How can an antibody grip a surface that mixes greasy side chains with charged and polar ones? Burying hydrocarbon is usually favorable, but a polar group stripped of its water needs a new partner. This is the problem posed by the target here, a bacterial immunity protein containing an Imm33 domain.

The target sequence is: MINNSDFGGFIVSNNILEGKPIRYTFRDQSSIPQLNGWNLLSIEDDEEYLSDAANFKILGADSIYEIAPVMLEIFEAPYGTDLCWLYEEGVHVGFYDLIEERETTIEEILSSAK

The starting antibody Fv is: VH: QVQLQESGPGLVKPSETLSLTCTVSGFSTFFQRWHWVRQAPGKGLEWLGVINLIRQTEYNTPFTSRLTISVDTSKNQFSLKLSSVTAADTAVYYCARLLRTYFDHWGQGTLVTVSS VL: EIVLTQSPDFQSVTPKEKVTITCRASQSVDNLLHWYQQKPDQSPKLLIKHASTLASGIPSRFSGSGSGTDFTLTINSLEAEDAATYYCQQSEEWPFTFGQGTKLEIK

Structure prediction before any mutation:
Amino acid sequence: MINNSDFGGFIVSNNILEGKPIRYTFRDQSSIPQLNGWNLLSIEDDEEYLSDAANFKILGADSIYEIAPVMLEIFEAPYGTDLCWLYEEGVHVGFYDLIEERETTIEEILSSAK
Amino acid sequence: QVQLQESGPGLVKPSETLSLTCTVSGFSTFFQRWHWVRQAPGKGLEWLGVINLIRQTEYNTPFTSRLTISVDTSKNQFSLKLSSVTAADTAVYYCARLLRTYFDHWGQGTLVTVSS
Amino acid sequence: EIVLTQSPDFQSVTPKEKVTITCRASQSVDNLLHWYQQKPDQSPKLLIKHASTLASGIPSRFSGSGSGTDFTLTINSLEAEDAATYYCQQSEEWPFTFGQGTKLEIK
Repeated sequence: MINNSDFGGFIVSNNILEGKPIRYTFRDQSSIPQLNGWNLLSIEDDEEYLSDAANFKILGADSIYEIAPVMLEIFEAPYGTDLCWLYEEGVHVGFYDLIEERETTIEEILSSAK
Repeated sequence: QVQLQESGPGLVKPSETLSLTCTVSGFSTFFQRWHWVRQAPGKGLEWLGVINLIRQTEYNTPFTSRLTISVDTSKNQFSLKLSSVTAADTAVYYCARLLRTYFDHWGQGTLVTVSS
Repeated sequence: EIVLTQSPDFQSVTPKEKVTITCRASQSVDNLLHWYQQKPDQSPKLLIKHASTLASGIPSRFSGSGSGTDFTLTINSLEAEDAATYYCQQSEEWPFTFGQGTKLEIK
């Protein structure tokens, strides 16, 4: 089972919970100790949407596994990680590193802290 | 090339609000983390705060009651408001971009003097 | 908050000499320690990231070392253009903090 509080809480856009595609994922330090720093945003999340905290939920790892299991694979990526999700025919196929401005791999994402 | 440029009044009266804008070119303010740092005359650098992609902010402890950082992606700008200023707030104010964990681009800085 | 203490505060140096500047953190910052150069009347410029990685466009006479709490910036064979104030900065935790600065002048 992956329902484990050791992962902490992910911030997830309500648009994602309503079925819209994940587009952006980033990890920031948080002053809230229950949060692991991961954020998942949809392409539908415009500036007005982002400015309202009510448009977001905090999810544990078991809920993340149901909607975005790859987040558990990259969980240990360092703070400051910024990724765009890449799709082919509606299927997630990889990540684009918004900092390095190129396609990247899970292995590279996990090692980018160096 | 990413460029940052501070703008705003160079003179602010005590007890009023200091208001600055950083205009970004060559990169969208929608992404990354945008910071303000200041430097009092003849002194070192002091980090003020940051705003991220979902408009979360972190402020340095002495400023938590007085500082507001905001972003306007339609104008590709982010802003600083510091209320109830005193002469101790006289400084050169820099905007900066955080790339992962370090500041890779800085504005040229703007001097703000707090004086009656 | 993490206090960064630089040494020395000021140093007058002869060109071509080796210069060493230290930064001590009050608690571990791992390798999340960065160095900036600020020339007179200019904004800071990134020199070294992650304790030891040279930033793009920075001359190889600059180097950084250390981890945890003790860090060193070294300038091998000082040039006249290196007259500036140098700052260390940690990004291990909020609030981000800078050292008090080290001013280098040319004799």

Numbering is sequential along each chain, and binder residues are marked VH or VL. All structures and outcomes are predictions, with no laboratory measurements behind them. Each step compares one replacement with the template, the best design so far.

What does isoleucine in place of VH Arg33, in CDR-H1, do? Predicted affinity falls. The arginine forms salt bridges with target Asp28 and Asp82, hydrogen-bonds to the Arg27 backbone and lies against Gly80. The variant has no reliable bound structure, but a hydrocarbon cannot supply those polar interactions, which probably explains the loss.

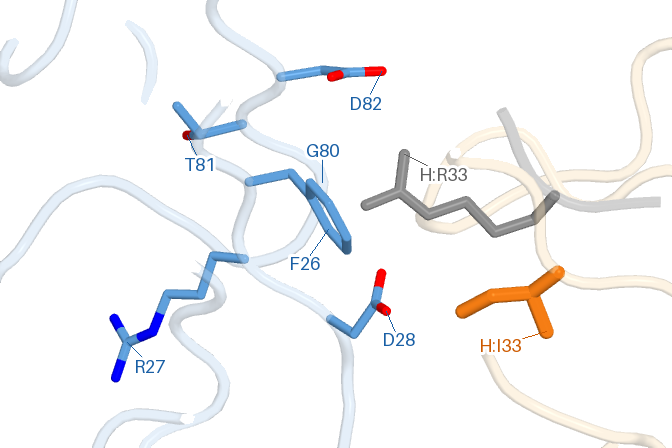
Isoleucine (orange) in place of VH Arg33 (gray), with target residues including Arg27, Asp28 and Asp82 in blue. The close-ups each come from a single predicted structure, whose polar contacts are dashed; the description keeps to bonds found in a majority of the models.

How does arginine in place of VL Ser91, in CDR-L3, fare? It is predicted to impair binding. The serine only grazes target Gln29, so there is little contact to lose. The variant cannot be placed with confidence, leaving crowding by the longer side chain as a conjecture.

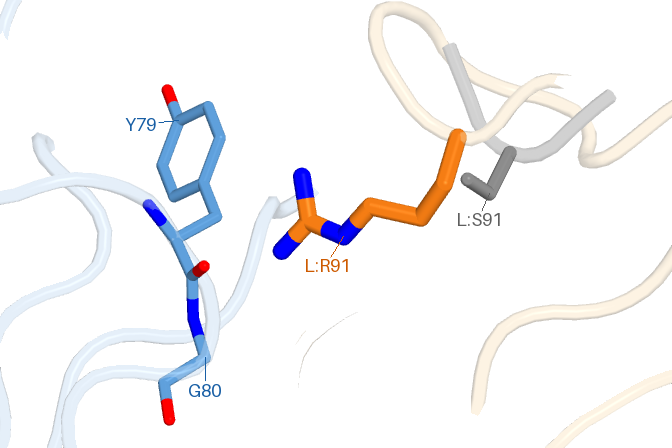
Arginine in place of VL Ser91, near target Tyr79 and Gly80.

What about glutamine in place of VH Leu53, in CDR-H2? This replacement is predicted to be neutral, and leucine stays. Both side chains rest on target Phe26, and glutamine adds a hydrogen bond to Asp82. That bond may only repay the cost of removing water from the amide.

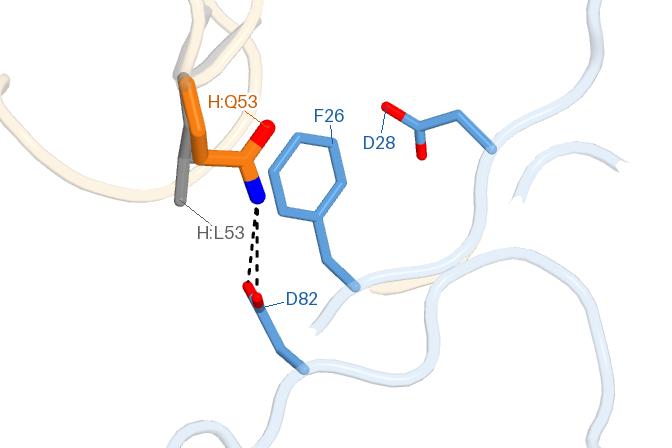
Glutamine in place of VH Leu53, with target Phe26, Asp28 and Asp82.

What follows from arginine in place of VH Glu58, also in CDR-H2? The variant is predicted to bind more weakly. Glutamate hydrogen-bonds to target Ser31, whereas arginine reverses the charge and cannot act as an acceptor. Losing that bond is a plausible cause, though no dependable model of the complex shows it.

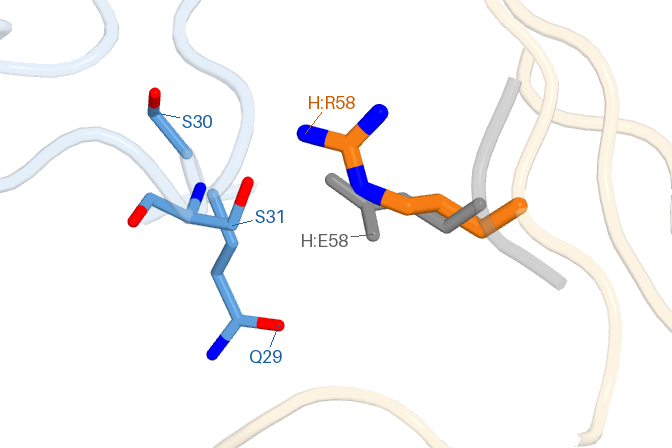
Arginine in place of VH Glu58, beside target Gln29, Ser30 and Ser31.

How does the design respond to leucine in place of VH Phe31, in CDR-H1? Predicted affinity rises, and this variant becomes the template. Phenylalanine touches target Tyr24 and Leu98, while leucine keeps only Tyr24. Elsewhere, VH Thr101 meets target Tyr79, and VL Ser91 and Phe96 engage target Gln29, although VH Gln32 and Arg33 give up hydrogen bonds. The smaller side chain may let the other loops settle more favorably.

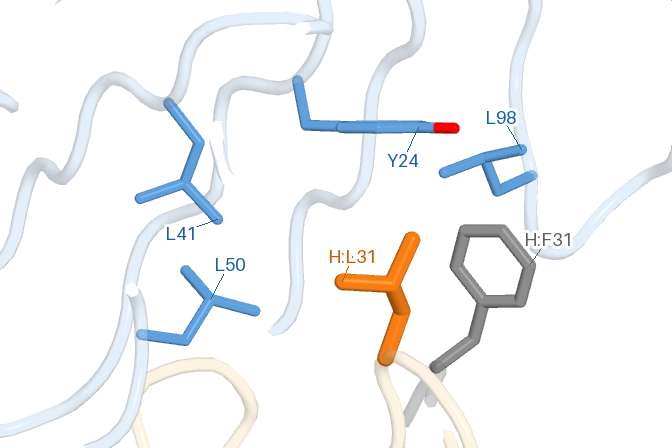
Leucine in place of VH Phe31, among target Tyr24, Leu41, Leu50 and Leu98.

What happens with serine in place of VH Arg100, in CDR-H3? The step is predicted to be beneficial and is carried forward. Arginine's salt bridges to target Asp97 and Glu100 disappear, while contact with Ile99 remains. VH Phe30 also gains target Asp46, and VH Ile54 trades target Leu50 for Ile11. Perhaps the salt bridges are worth less than the cost of accommodating a long side chain here.

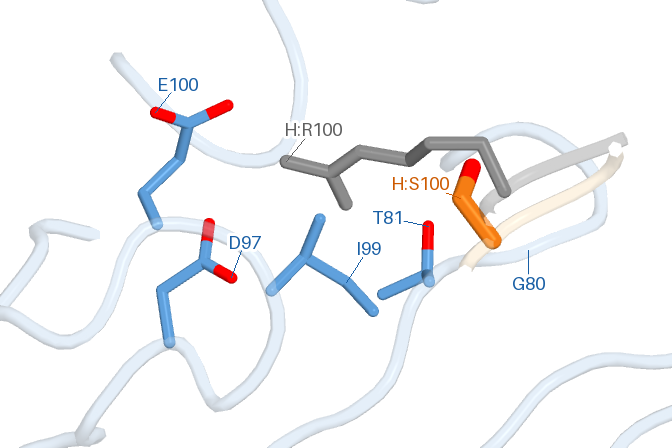
Serine in place of VH Arg100, with target Asp97, Ile99 and Glu100.

What is the effect of tyrosine in place of VH Leu53? It is predicted to be deleterious. The ring keeps target Phe26 and reaches Leu41, but VH Phe30 exchanges target Asp46 for Tyr24, and VH Ile54 loses target Ile11. Its bulk may unsettle its neighbors.

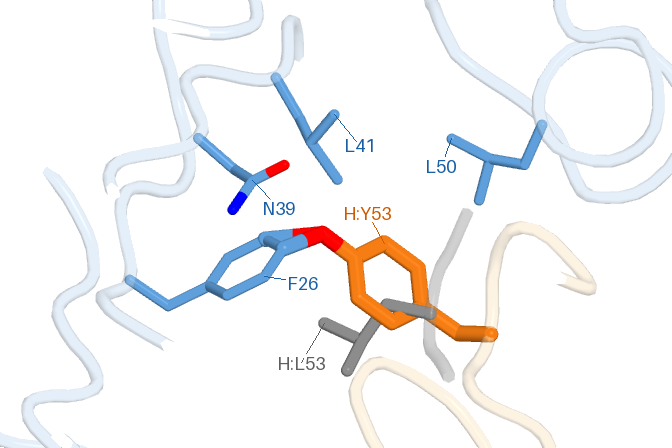
Tyrosine in place of VH Leu53, near target Phe26 and Leu41.

And arginine in place of VL Leu32, in CDR-L1? Predicted affinity falls. Leucine brushes target Tyr79, and arginine makes similarly faint contact with Pro78. The cost may be indirect, since VH Thr101 comes off target Tyr79 and VL Phe96 off target Gln29.

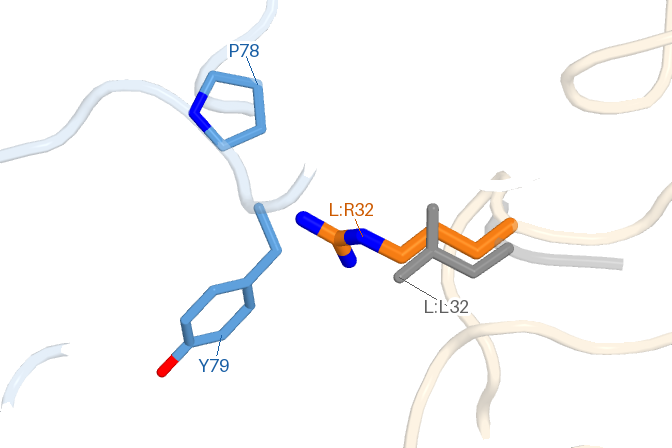
Arginine in place of VL Leu32, beside target Pro78 and Tyr79.

How does asparagine in place of VH Arg33 compare? This variant is predicted to bind far more weakly. In the template, arginine pairs with target Asp28 and Asp82, while with asparagine no trustworthy bound arrangement emerges. Taken with isoleucine, the result suggests that this position needs reach and positive charge, which a short amide lacks.

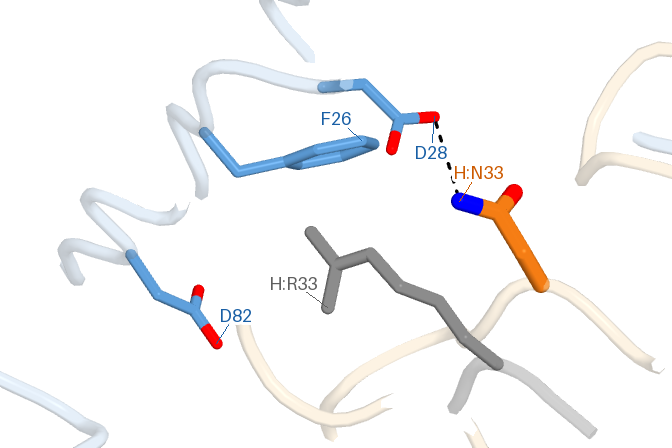
Asparagine in place of VH Arg33, with target Phe26, Asp28 and Asp82.

What comes of arginine in place of VH Leu53? It is predicted to improve binding and joins the template. Arginine preserves the contact with target Phe26 and adds salt bridges to Asp28 and Asp82, although VH Arg33 gives up its own bridge to the latter. VH Leu31 also gains target Leu41 and Leu50. A hydrocarbon stem with a charged tip seems well suited to an aromatic ring bordered by carboxylates.

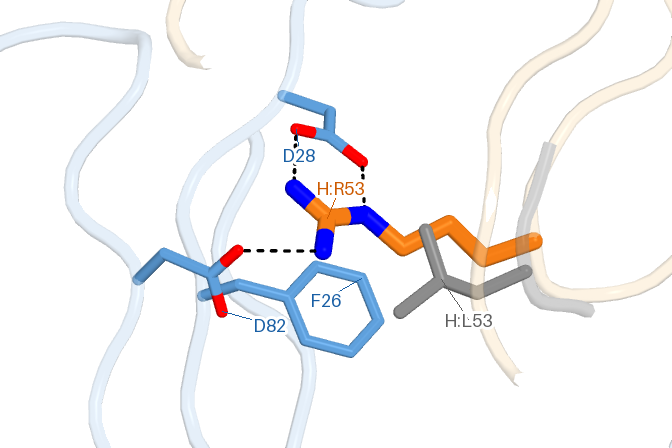
Arginine in place of VH Leu53, with target Phe26, Asp28 and Asp82.

Where does valine in place of VH Leu31 lead? Predicted affinity falls. Leucine nestles against target Tyr24, Leu41 and Leu50, but valine meets Asp82 and Leu98 as the binder shifts, and VH Arg53 loses its bridge to target Asp28. Valine may be too short to hold the hydrophobic patch.

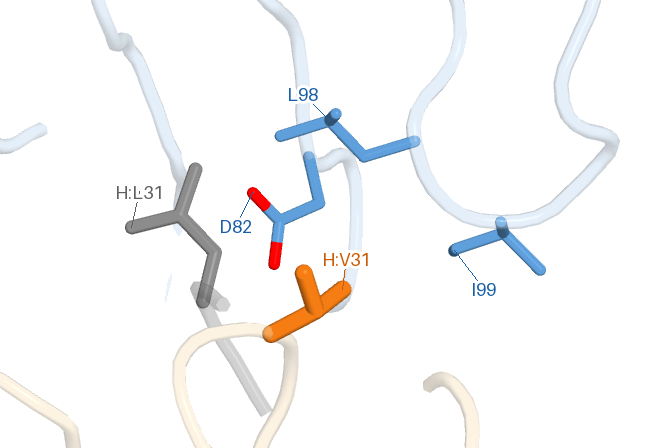
Valine in place of VH Leu31, with the old binder overlaid on the new pose, near target Asp82, Leu98 and Ile99.

What does threonine in place of VL Ser91 bring? Predicted affinity is essentially unchanged, so the template keeps serine. Either residue hydrogen-bonds to target Gln29 through its own backbone, and the extra methyl group appears to be tolerated without contributing.

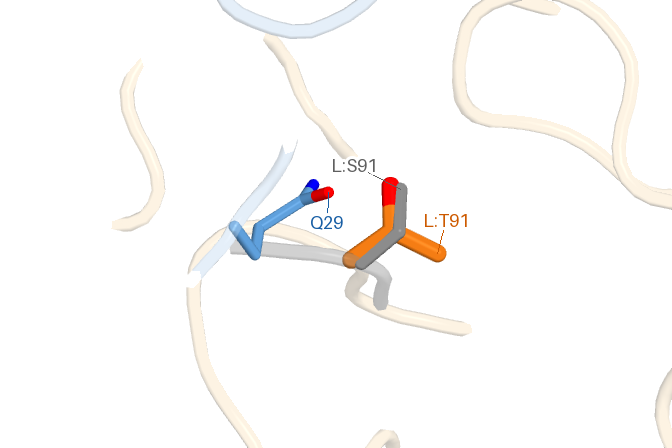
Threonine in place of VL Ser91, beside target Gln29.

How about histidine in place of VH Thr101, in CDR-H3? It is predicted to be strongly deleterious. Threonine lies against target Tyr79, whereas histidine hydrogen-bonds to that residue's backbone and the binder moves. New polar contacts form elsewhere, but VH Leu31 leaves target Tyr24 and Leu41. Making room for the ring seems to cost packing across the interface.

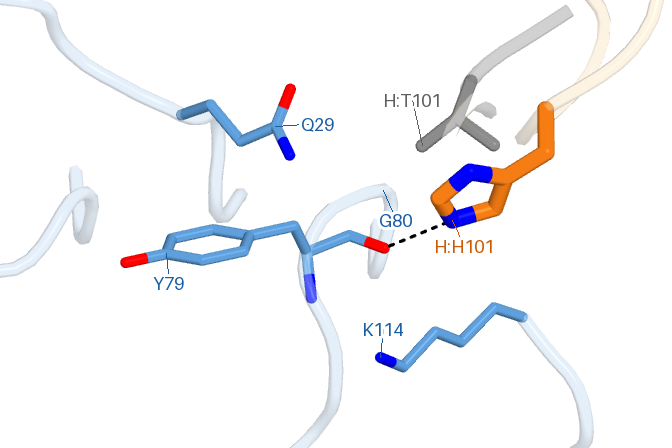
Histidine in place of VH Thr101, near target Gln29, Tyr79 and Gly80.

What results from threonine in place of VL Ser52, in CDR-L2? The replacement is predicted to be neutral and is not kept. Neither residue makes lasting contact with the target, and a new contact between VL Asn31 and target Lys114 brings no evident benefit.

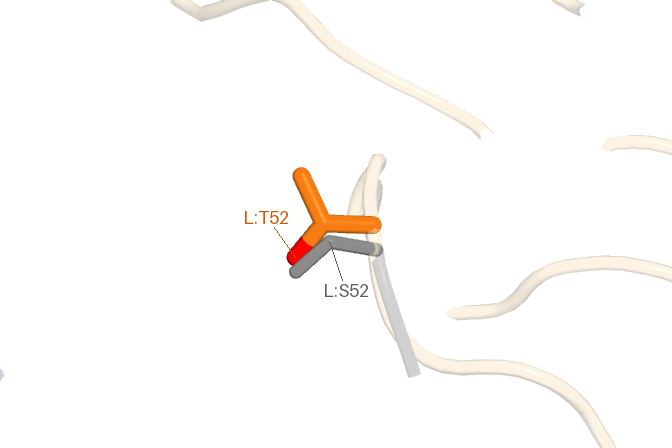
Threonine in place of VL Ser52, with no target residue close enough to draw.

How does tyrosine in place of VH Ser100 perform? Predicted affinity falls sharply. Tyrosine retains target Ile99 and adds Gly80, while VH Leu31 loses target Leu50. These changes hardly explain so large a drop, but both tyrosine and arginine trail serine, suggesting that bulk is costly here.

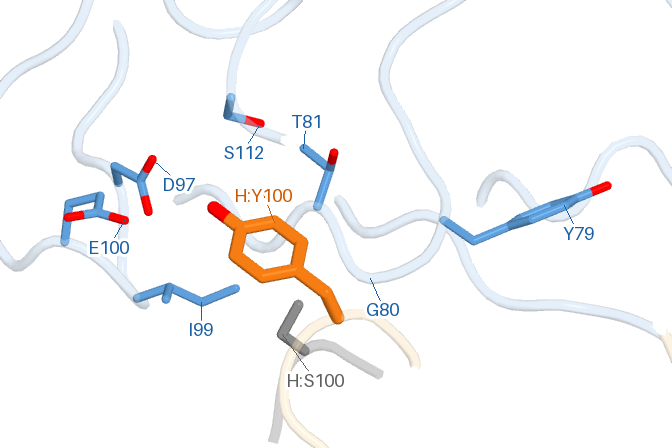
Tyrosine in place of VH Ser100, with target Gly80, Asp97 and Ile99.

What of methionine in place of VH Leu31? It is predicted to impair binding. Methionine keeps target Tyr24 and Leu41 but swaps Leu50 for Phe26, and VH Arg33 loses its packing against target Asp28. Since phenylalanine, valine and methionine are all hydrophobic, leucine's advantage probably lies in its shape.

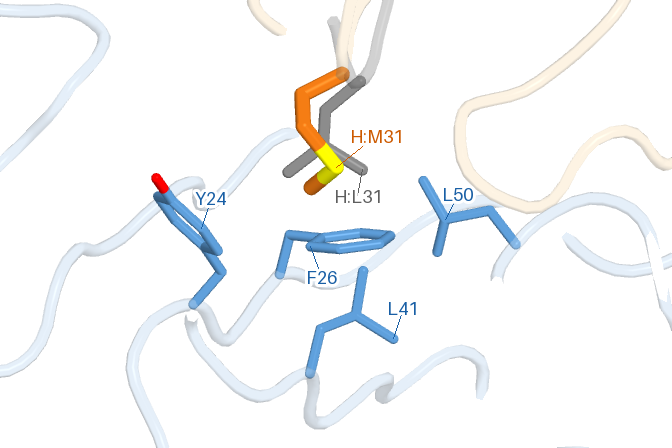
Methionine in place of VH Leu31, among target Tyr24, Phe26, Leu41 and Leu50.

What does tyrosine in place of VL Trp94, in CDR-L3, do? The variant is predicted to bind more tightly and becomes the template. Tryptophan covers target Gln29, Ser30 and Ser31 and hydrogen-bonds to the Gln29 backbone. Tyrosine simply rests on Gln29 and Ser30. The contacts do not explain the gain, though a smaller ring with a hydroxyl may suit this polar loop.

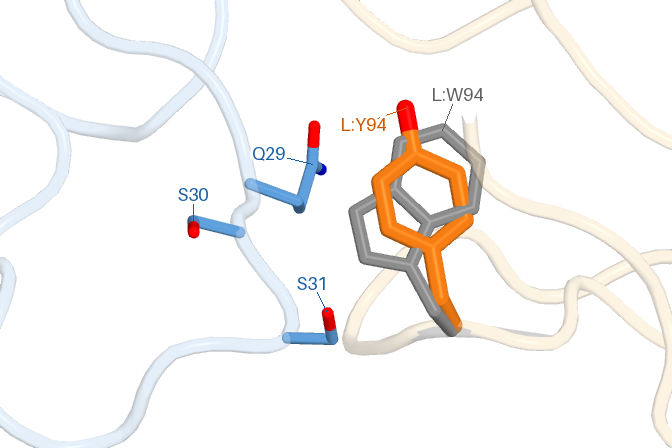
Tyrosine in place of VL Trp94, beside target Gln29, Ser30 and Ser31.

What happens with tryptophan in place of VH Arg53? The step is predicted to be deleterious, and arginine stays. The indole touches target Tyr24, Phe26 and Asp82 but cannot form arginine's salt bridges, and VH Leu31 loses target Leu41 and Leu50. As with tyrosine here, a large ring seems to gain contact at its neighbors' expense.

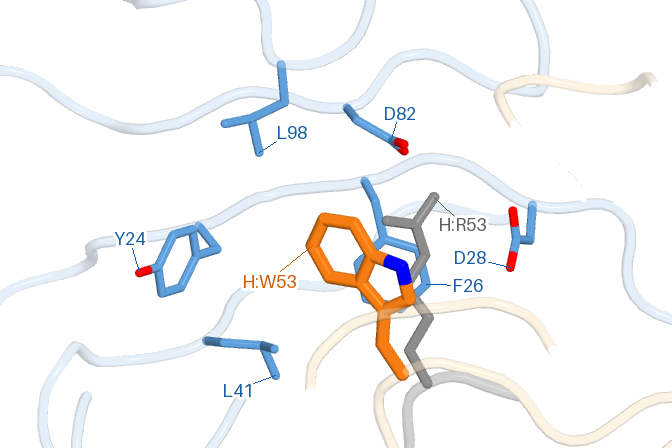
Tryptophan in place of VH Arg53, with target Tyr24, Phe26, Asp28 and Asp82.

The best design of the series carries VH Leu31, Arg53 and Ser100 together with VL Tyr94. It is predicted to bind far more tightly than the starting Fv, and its interface is modelled with confidence.

Its sequence is: VH: QVQLQESGPGLVKPSETLSLTCTVSGFSTFLQRWHWVRQAPGKGLEWLGVINRIRQTEYNTPFTSRLTISVDTSKNQFSLKLSSVTAADTAVYYCARLLSTYFDHWGQGTLVTVSS VL: EIVLTQSPDFQSVTPKEKVTITCRASQSVDNLLHWYQQKPDQSPKLLIKHASTLASGIPSRFSGSGSGTDFTLTINSLEAEDAATYYCQQSEEYPFTFGQGTKLEIK

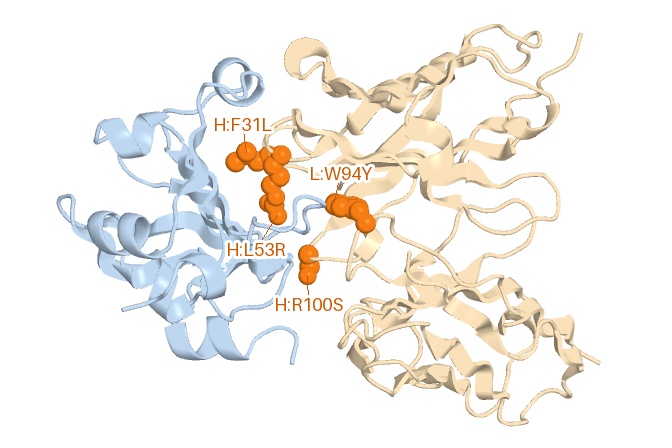
The whole final complex, with the target pale blue, the binder pale orange and side chains that differ from the start as orange spheres.

What, then, does this target want from a binder? The predictions favor long, positive side chains at VH 33 and 53, facing the acidic patch of target Asp28 and Asp82 beside Phe26. They favor leucine at VH 31 against target Tyr24, Leu41 and Leu50, with VH Phe30 and Ile54 providing further hydrophobic cover. In CDR-H3 they prefer small residues, serine at VH 100 against target Ile99 and threonine at VH 101 against target Tyr79. The target loop from Gln29 to Ser31 is best met by glutamate at VH 58, tyrosine at VL 94 and serine or threonine at VL 91.

The predictions argue against removing VH Arg33, against rings at VH 53, 100 or 101, and against arginine at VH 58, VH 100, VL 32 or VL 91. Positive charge and extra contact are favored only where the side chain also fits alongside the rest of the interface.